Substitutions in a nanobody modelled against a HicB family antitoxin

The starting design is a 120-residue nanobody that sits across a strand and a neighbouring helix of its target, a type II toxin-antitoxin system HicB family antitoxin from Alphaproteobacteria. All structures and outcomes here are computed, and none has been checked by experiment.

Target, possibly one domain of the protein: MADTHYEIRVTPLSQEDGGGYMAMVPDLDGCVSDGETPQEAVANAMDAIAQWLQARQEMGRAIPAPGSAARQQSHPRKPEKLAGG

Starting binder: EVQLVESGGGLVQAGGSLRLSCAASGFTIDGGIGYWYRQAPGKEREWVAAILVRGKALYADSVKGRFTISRDNSKNTVYLQMNSLKPEDTAVYYCNVFKRDRGGRARNYWGQGTQVTVSS

In silico complex, binder last:
């Protein structure tokens, strides 16, 4: 199971955006998914979190702590935005 | 054989434009999320853009307003239109598609990269 401590934000998508729901993970840059239902979007986001974290660990790099994006906002010189992998 | 192949990279002057293509074979990109990443020499790979299954596009702050991700399912291809290029955009650009297979298992497909060099 992906780390359940990361915030997942679920937002309905407009018809212009294709409908359904988007899920994004603010602490993990580029960690985003969608689905037809909120439940599907969250399930896809949990898979996306697991993939994101595994790729980071395979490169020997620290993973962001939950809530780190909010703390980082006061000093936005952090260009460490990586997803996929 | 399953592949993603990026093309369209090259040398361009600052302020110029390039269009990258990411063509898939051996699987369909329909139903997947498309991503572009880039990696400059000696730096970490960074996310650039995503296009969701249903068509929503998302961008890193550093490229918003200059880059546009798109997808053409009939050509099985993801695109990245890059305008107003800057020297800091110099990198190898990688395409990635995330998709569930018929068994519901998450699959991550990566291309091998295409070089973009922006001269000042």
């Amino acid at each position: 199971m992906a780390d359940t401590h990361y915030e997942i934000r679920v937002t309905p998508l407009s018809q212009e955006d294709g409908g359904g729901y988007m899920a994004m993970v603010p602490d993990l840059d580029g960690c985003v998914s969608d689905g037809e239902t909120p439940q599907e979007a969250v399930a896809n986001a949990m898979d996306a979190i697991a993939q994101w974290l595994q790729a980071r660990q395979e490169m020997g790099r620290a993973i962001p702590a939950p809530g780190s994006a909010a703390r980082q906002q006061s000093h936005p010189r952090k260009p460490e935005k990586l997803a996929g992998g | 054989e399953v592949q993603l192949v990026e093309s369209g990279g090259g040398l361009v002057q600052a302020g110029g434009s390039l269009r990258l293509s990411c063509a898939a074979s051996g699987f369909t990109i329909d139903g997947g999320i498309g991503y572009w990443y880039r990696q400059a020499p000696g730096k970490e790979r960074e996310w650039v853009a995503a296009i969701l299954v249903r068509g929503k596009a998302l961008y890193a702050d550093s490229v918003k307003g200059r880059f546009t991700i798109s997808r053409d399912n009939s050509k099985n291809t993801v695109y990245l239109q890059m305008n107003s290029l800057k020297p800091e955009d110099t990198a190898v650009y990688y395409c990635n598609v995330f998709k569930r297979d018929r068994g519901g298992r998450a699959r991550n497909y990566w291309g091998q990269g295409t070089q973009v060099t922006v001269s000042s």

Numbering is sequential along each chain, with no antibody scheme applied. The binder's CDR1 and CDR2 meet the target strand running from Val32 to Gly35, and CDR2 also reaches target Met22 and the acidic Asp17 and Glu36. CDR3 touches the helix bearing target Asn44 and Asp47, while binder framework residue Trp47 rests on target Asp29 and Gly30. Each variant is made from the baseline, the best design up to that point, and compared with it.

The first variant changes Arg100 to Tyr in CDR3, where the arginine hydrogen-bonds to target Asn44 and forms a salt bridge with target Asp47. It ranks worse. No reliable pose emerges, possibly because a neutral ring cannot replace the charge pairing.

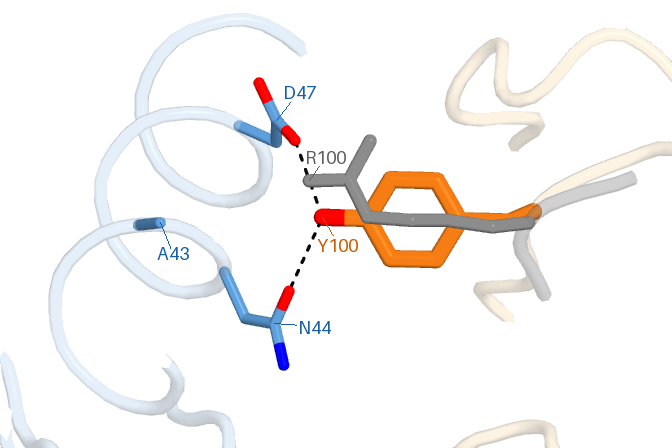
Arg100 to Tyr near target Ala43, Asn44 and Asp47, with the old side chain gray, the new one orange and target residues blue, as in all close-ups. Each close-up shows one of several predicted models, with close polar atoms joined by dashes; the description keeps to bonds found in a majority of the models.

Leu52 to Tyr alters a CDR2 residue lying against target Met22, Val32 and Asp34. This variant underperforms badly in silico. Its placement is uncertain, and a reasonable inference is that the long, rigid tyrosine does not fit where leucine does.

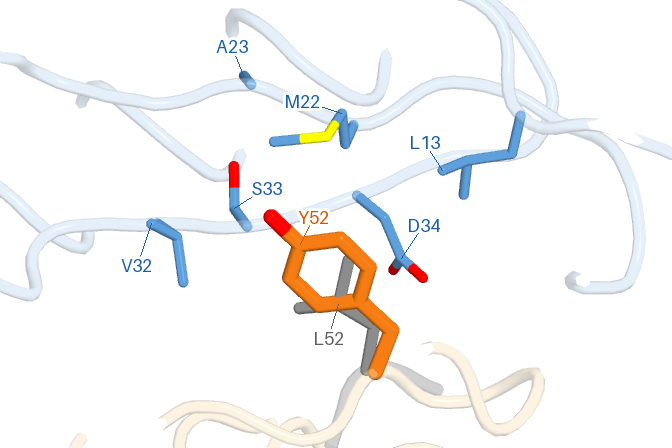
Leu52 to Tyr near target Met22, Val32, Ser33 and Asp34.

In CDR1, Ile33 to Thr replaces a side chain that rests on target Ser33. The substitution is predicted to be beneficial and enters the baseline. Threonine only grazes target Val32, but binder Trp110 gains contact with target Ala55. A smaller, more polar residue may let the nanobody settle closer to the helix.

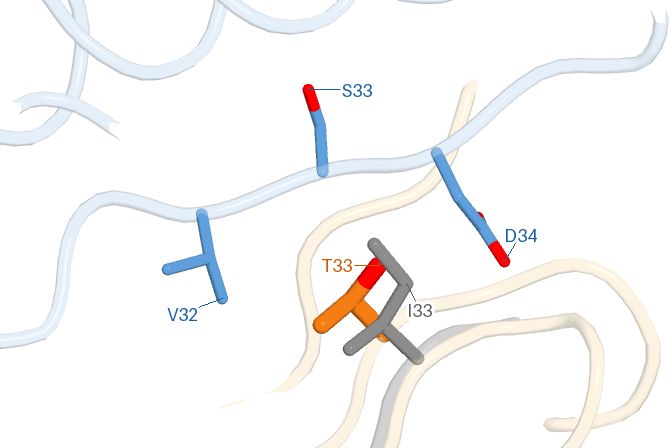
Ile33 to Thr beside target Val32, Ser33 and Asp34.

Val53 to Arg and Asn108 to Tyr are made together. The valine's backbone hydrogen-bonds to target Asp34, and the asparagine, in CDR3, lies against target Gln51. The pair is inferior by the score. Arg53 forms a salt bridge with target Asp34 and Tyr108 still meets target Gln51, but the pose moves: binder Phe98 leaves target Asp47 and Ala48, and binder Trp110 leaves target Ala55. The lost helix packing may outweigh the new bridge, though neither substitution can be blamed individually.

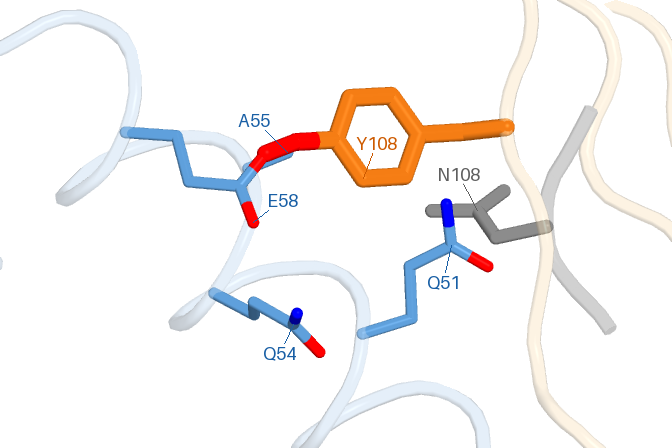
Asn108 to Tyr near target Gln51, Gln54, Ala55 and Glu58.

Another variant pairs Ala50 to Trp with Arg100 to Asn. The CDR2 alanine just brushes target Val32, while the arginine bonds to target Asn44, Asp47 and the backbone of Ala43. The result ranks far worse, and the model cannot place it with confidence. Crowding at binder position 50, loss of charge at 100, or both could be responsible.

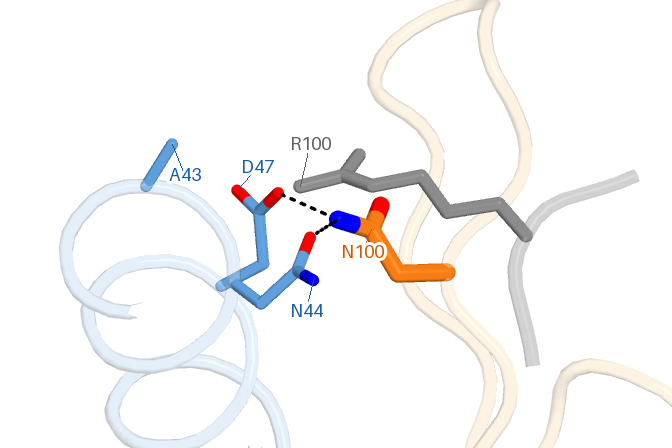
Arg100 to Asn near target Ala43, Asn44 and Asp47.

Tyr35 to Trp changes a CDR1 residue that hydrogen-bonds to the backbone of target Val32. The variant is predicted to bind more weakly. Tryptophan lies against target Gly30, Cys31 and Val32 without that bond, suggesting that added surface does not repay the lost polar contact.

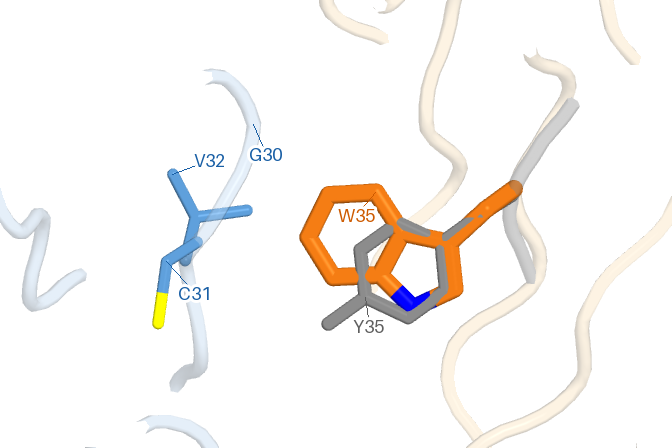
Tyr35 to Trp beside target Gly30, Cys31 and Val32.

Tyr35 to Trp is then combined with Phe98 to Leu. The tyrosine again starts bonded to the target Val32 backbone, and the CDR3 phenylalanine covers target Asp47, Ala48 and Gln51. This combination outperforms the baseline by a wide margin in silico, and both substitutions are carried forward. Trp35 now hydrogen-bonds to the backbone of target Gly30, while Leu98 stays on target Asp47 and Ala48. Since tryptophan alone ranks worse, the smaller leucine may give the indole room to reach its bonding position. Leu98 is not tested alone, so its value beside Tyr35 is unknown.

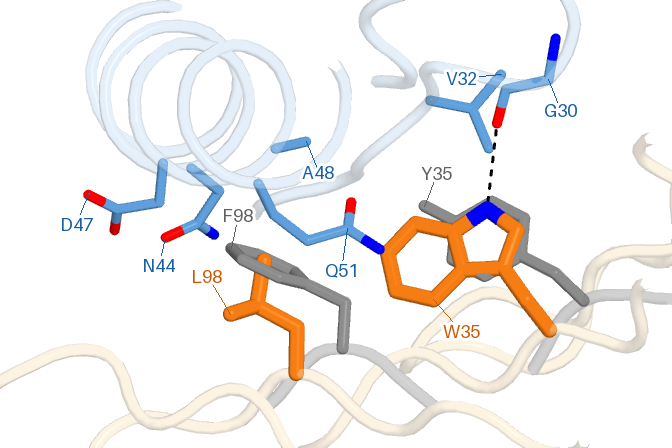
Phe98 to Leu and Tyr35 to Trp, with target Gly30, Val32, Asn44, Asp47, Ala48 and Gln51.

Ala106 to Arg lengthens a CDR3 side chain that touches target Asp47. The predicted effect is neutral, so alanine stays. The arginine keeps the contact and adds a salt bridge, which perhaps offers little because binder Arg100 already pairs with the same aspartate.

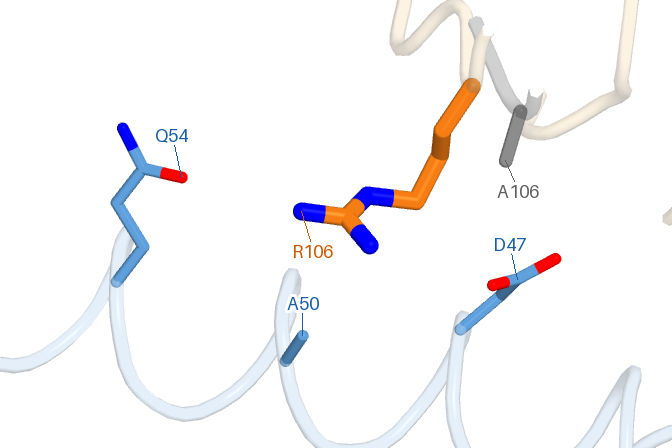
Ala106 to Arg near target Asp47, Ala50 and Gln54.

Lys56 to Gly removes a CDR2 side chain that runs along target Leu13, Asp17 and Met22 and forms a salt bridge with the aspartate. Predicted binding is much weaker. Glycine makes only a backbone hydrogen bond with target Asp17, and binder Arg54 loses touch with target Glu36. Lysine probably contributes through both its hydrocarbon stem and its charged tip.

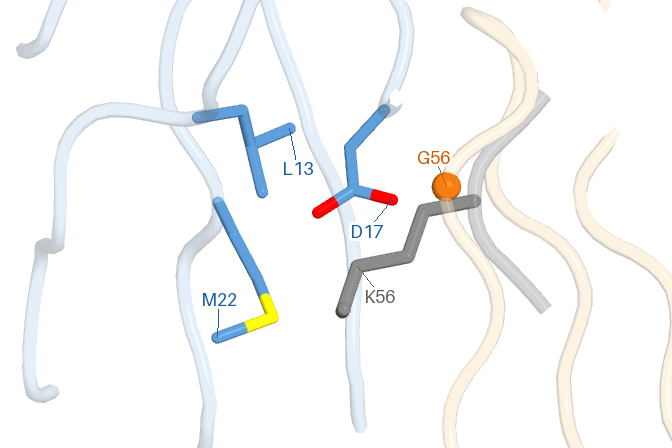
Lys56 to Gly near target Leu13, Asp17 and Met22.

Nearby, Leu58 to Asn changes a residue seated on target Met22 and Val32. The substitution is predicted to be strongly deleterious. Asparagine hardly reaches either residue, and its polar amide is likely a poor match for this hydrophobic patch.

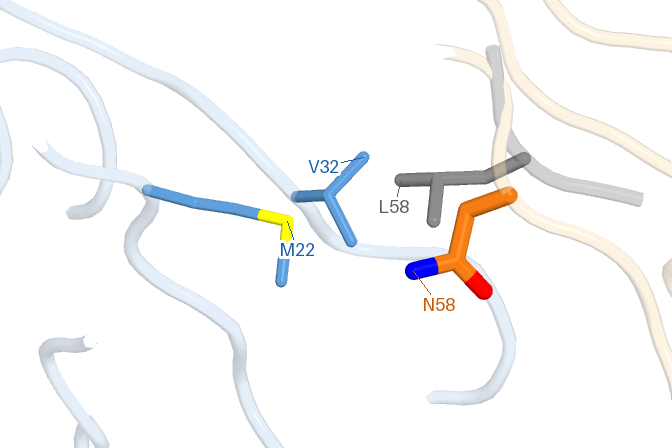
Leu58 to Asn beside target Met22 and Val32.

Arg54 to Gln alters the CDR2 residue that spans target Gly18, Asp34, Gly35 and Glu36, holding Asp34 by a backbone hydrogen bond and a salt bridge. It ranks far worse. Glutamine keeps the backbone bond and contact with target Gly18 and Asp34, and adds a bond to the target Gly35 backbone. The salt bridge and the contact with target Glu36 are gone, which suggests that this acidic spot calls for charge and reach.

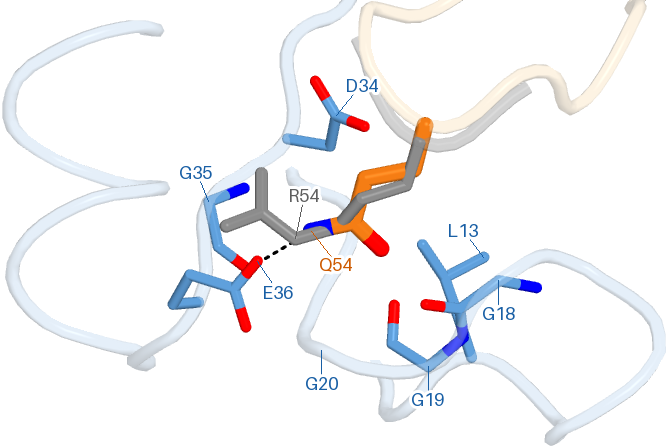
Arg54 to Gln near target Gly18, Asp34, Gly35 and Glu36.

Ala50 to Phe enlarges the residue that lightly touches target Val32. By the score, this variant is markedly inferior. The ring does meet target Val32, and binder Trp47 gains a hydrogen bond to target Asp29, but binder Leu58 loses its contact with the valine. Phenylalanine appears to displace useful packing, and such crowding could also apply to the earlier tryptophan.

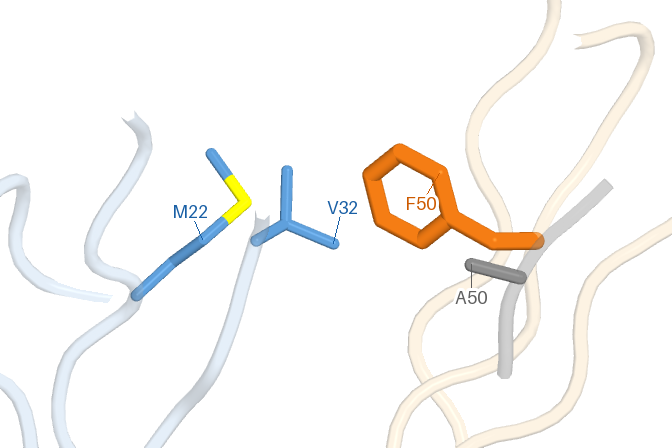
Ala50 to Phe beside target Met22 and Val32.

Arg54 to Asn puts a short amide in place of the arginine paired with target Asp34. The variant falls far below the baseline in silico. No dependable pose is found, and asparagine presumably lacks the same charge and reach as glutamine does.

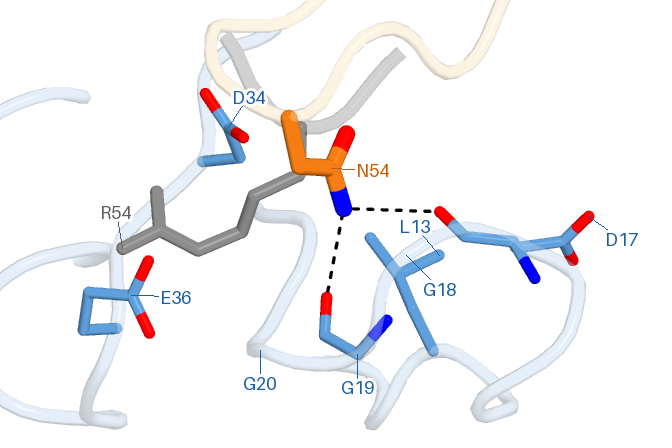
Arg54 to Asn near target Asp17, Gly18, Asp34 and Glu36.

Asn108 to Leu makes the side chain against target Gln51 nonpolar. It is predicted to be deleterious. The pose shifts, leaving leucine only skimming target Gln51, Trp52 and Ala55. A bulky hydrophobic group may suit the glutamine poorly, and the variant containing Tyr108 also shifts.

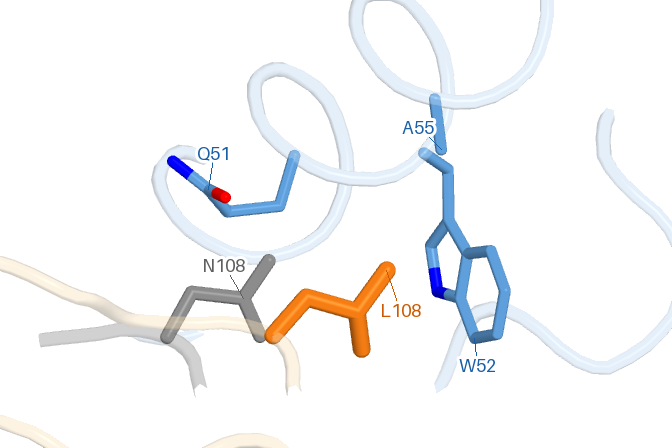
Asn108 to Leu near target Gln51, Trp52 and Ala55.

Arg54 to Tyr sets an aromatic ring where arginine contacts target Gly18, Asp34, Gly35 and Glu36. The model predicts much weaker binding. The pose is unresolved, but all the uncharged replacements here fare poorly regardless of size, pointing to the positive charge as the likely requirement.

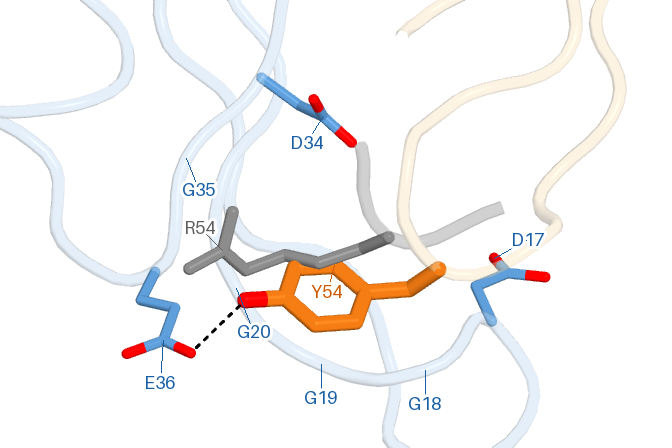
Arg54 to Tyr near target Gly18, Asp34, Gly35 and Glu36.

Arg100 to Ala trims away the group that bonds to target Asn44 and Asp47. This ranks far worse. Alanine has no consistent contact with the target, and binder Arg54 also loses target Glu36, so the arginine may help steady the wider interface.

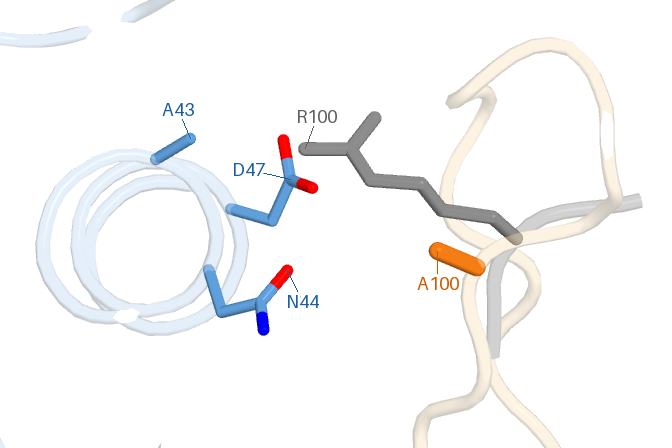
Arg100 to Ala near target Ala43, Asn44 and Asp47.

Arg100 to Met exchanges that same partner of target Asn44 and Asp47 for a long, flexible, neutral chain. It underperforms severely in silico and yields no trustworthy pose. Length alone seems insufficient, as every replacement tried here lacks arginine's charged, hydrogen-bonding tip.

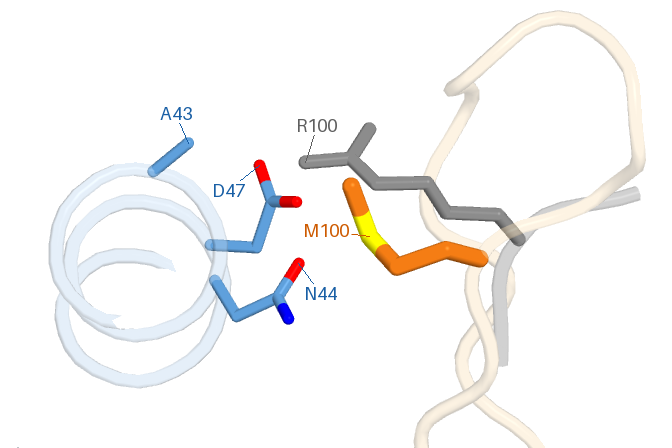
Arg100 to Met, overlaid on the earlier design's pose, with target Ala43, Asn44 and Asp47.

Asn108 to Ser shortens the side chain lying against target Gln51. The variant is predicted to bind more tightly and becomes the baseline. Serine keeps the contact and adds a hydrogen bond to the glutamine. A small polar group seems to fit here better than the larger residues tried.

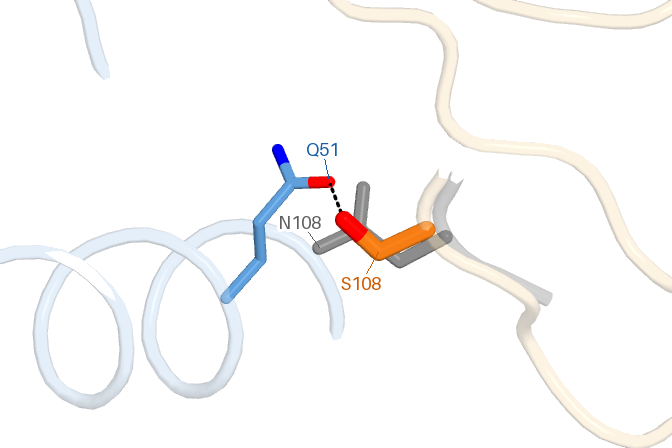
Asn108 to Ser beside target Gln51.

The best design overall carries Ile33 to Thr, Tyr35 to Trp, Phe98 to Leu and Asn108 to Ser. It ranks far better than the start, and its interface is predicted with confidence.

Final binder: EVQLVESGGGLVQAGGSLRLSCAASGFTIDGGTGWWYRQAPGKEREWVAAILVRGKALYADSVKGRFTISRDNSKNTVYLQMNSLKPEDTAVYYCNVLKRDRGGRARSYWGQGTQVTVSS

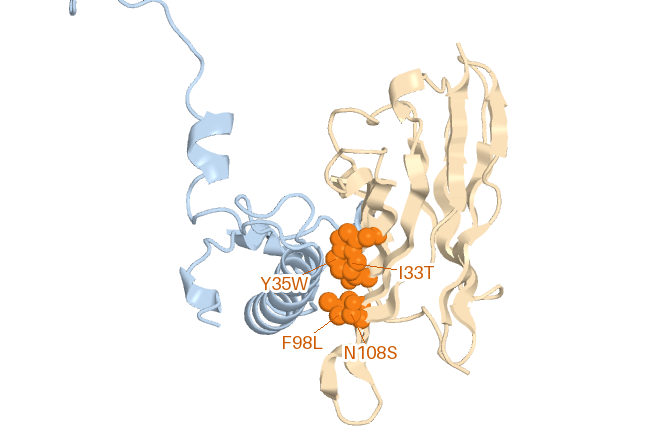
The whole final complex, with the target pale blue, the binder pale orange and side chains that differ from the start as orange spheres.

The predictions favor a binder that covers the target's Met22 and Val32 patch with aliphatic side chains and meets the surrounding acids with positive charge. Binder Leu52 and Leu58 supply the cover, with a small Ala50 leaving them room. Binder Arg54, Lys56 and Arg100 pair with target Asp34, Asp17 and Asp47, respectively. Binder Trp35 is favored in combination with Leu98, where it bonds to the target Gly30 backbone, and small hydroxyl-bearing residues suit binder positions 33 and 108. Framework contacts, untested by substitution, complete the modelled interface: binder Glu44 pairs with target Arg56 and Arg61, binder Arg45 meets target Met59, and binder Trp47 covers target Asp29 and Gly30.

The predictions argue against removing any of those paired positive charges, placing aromatic rings at binder positions 50 or 52, making 58 polar, or putting a bulky hydrophobic group at 108. An extra salt bridge or packing contact does not by itself improve the ranking, especially when existing contacts are lost with it.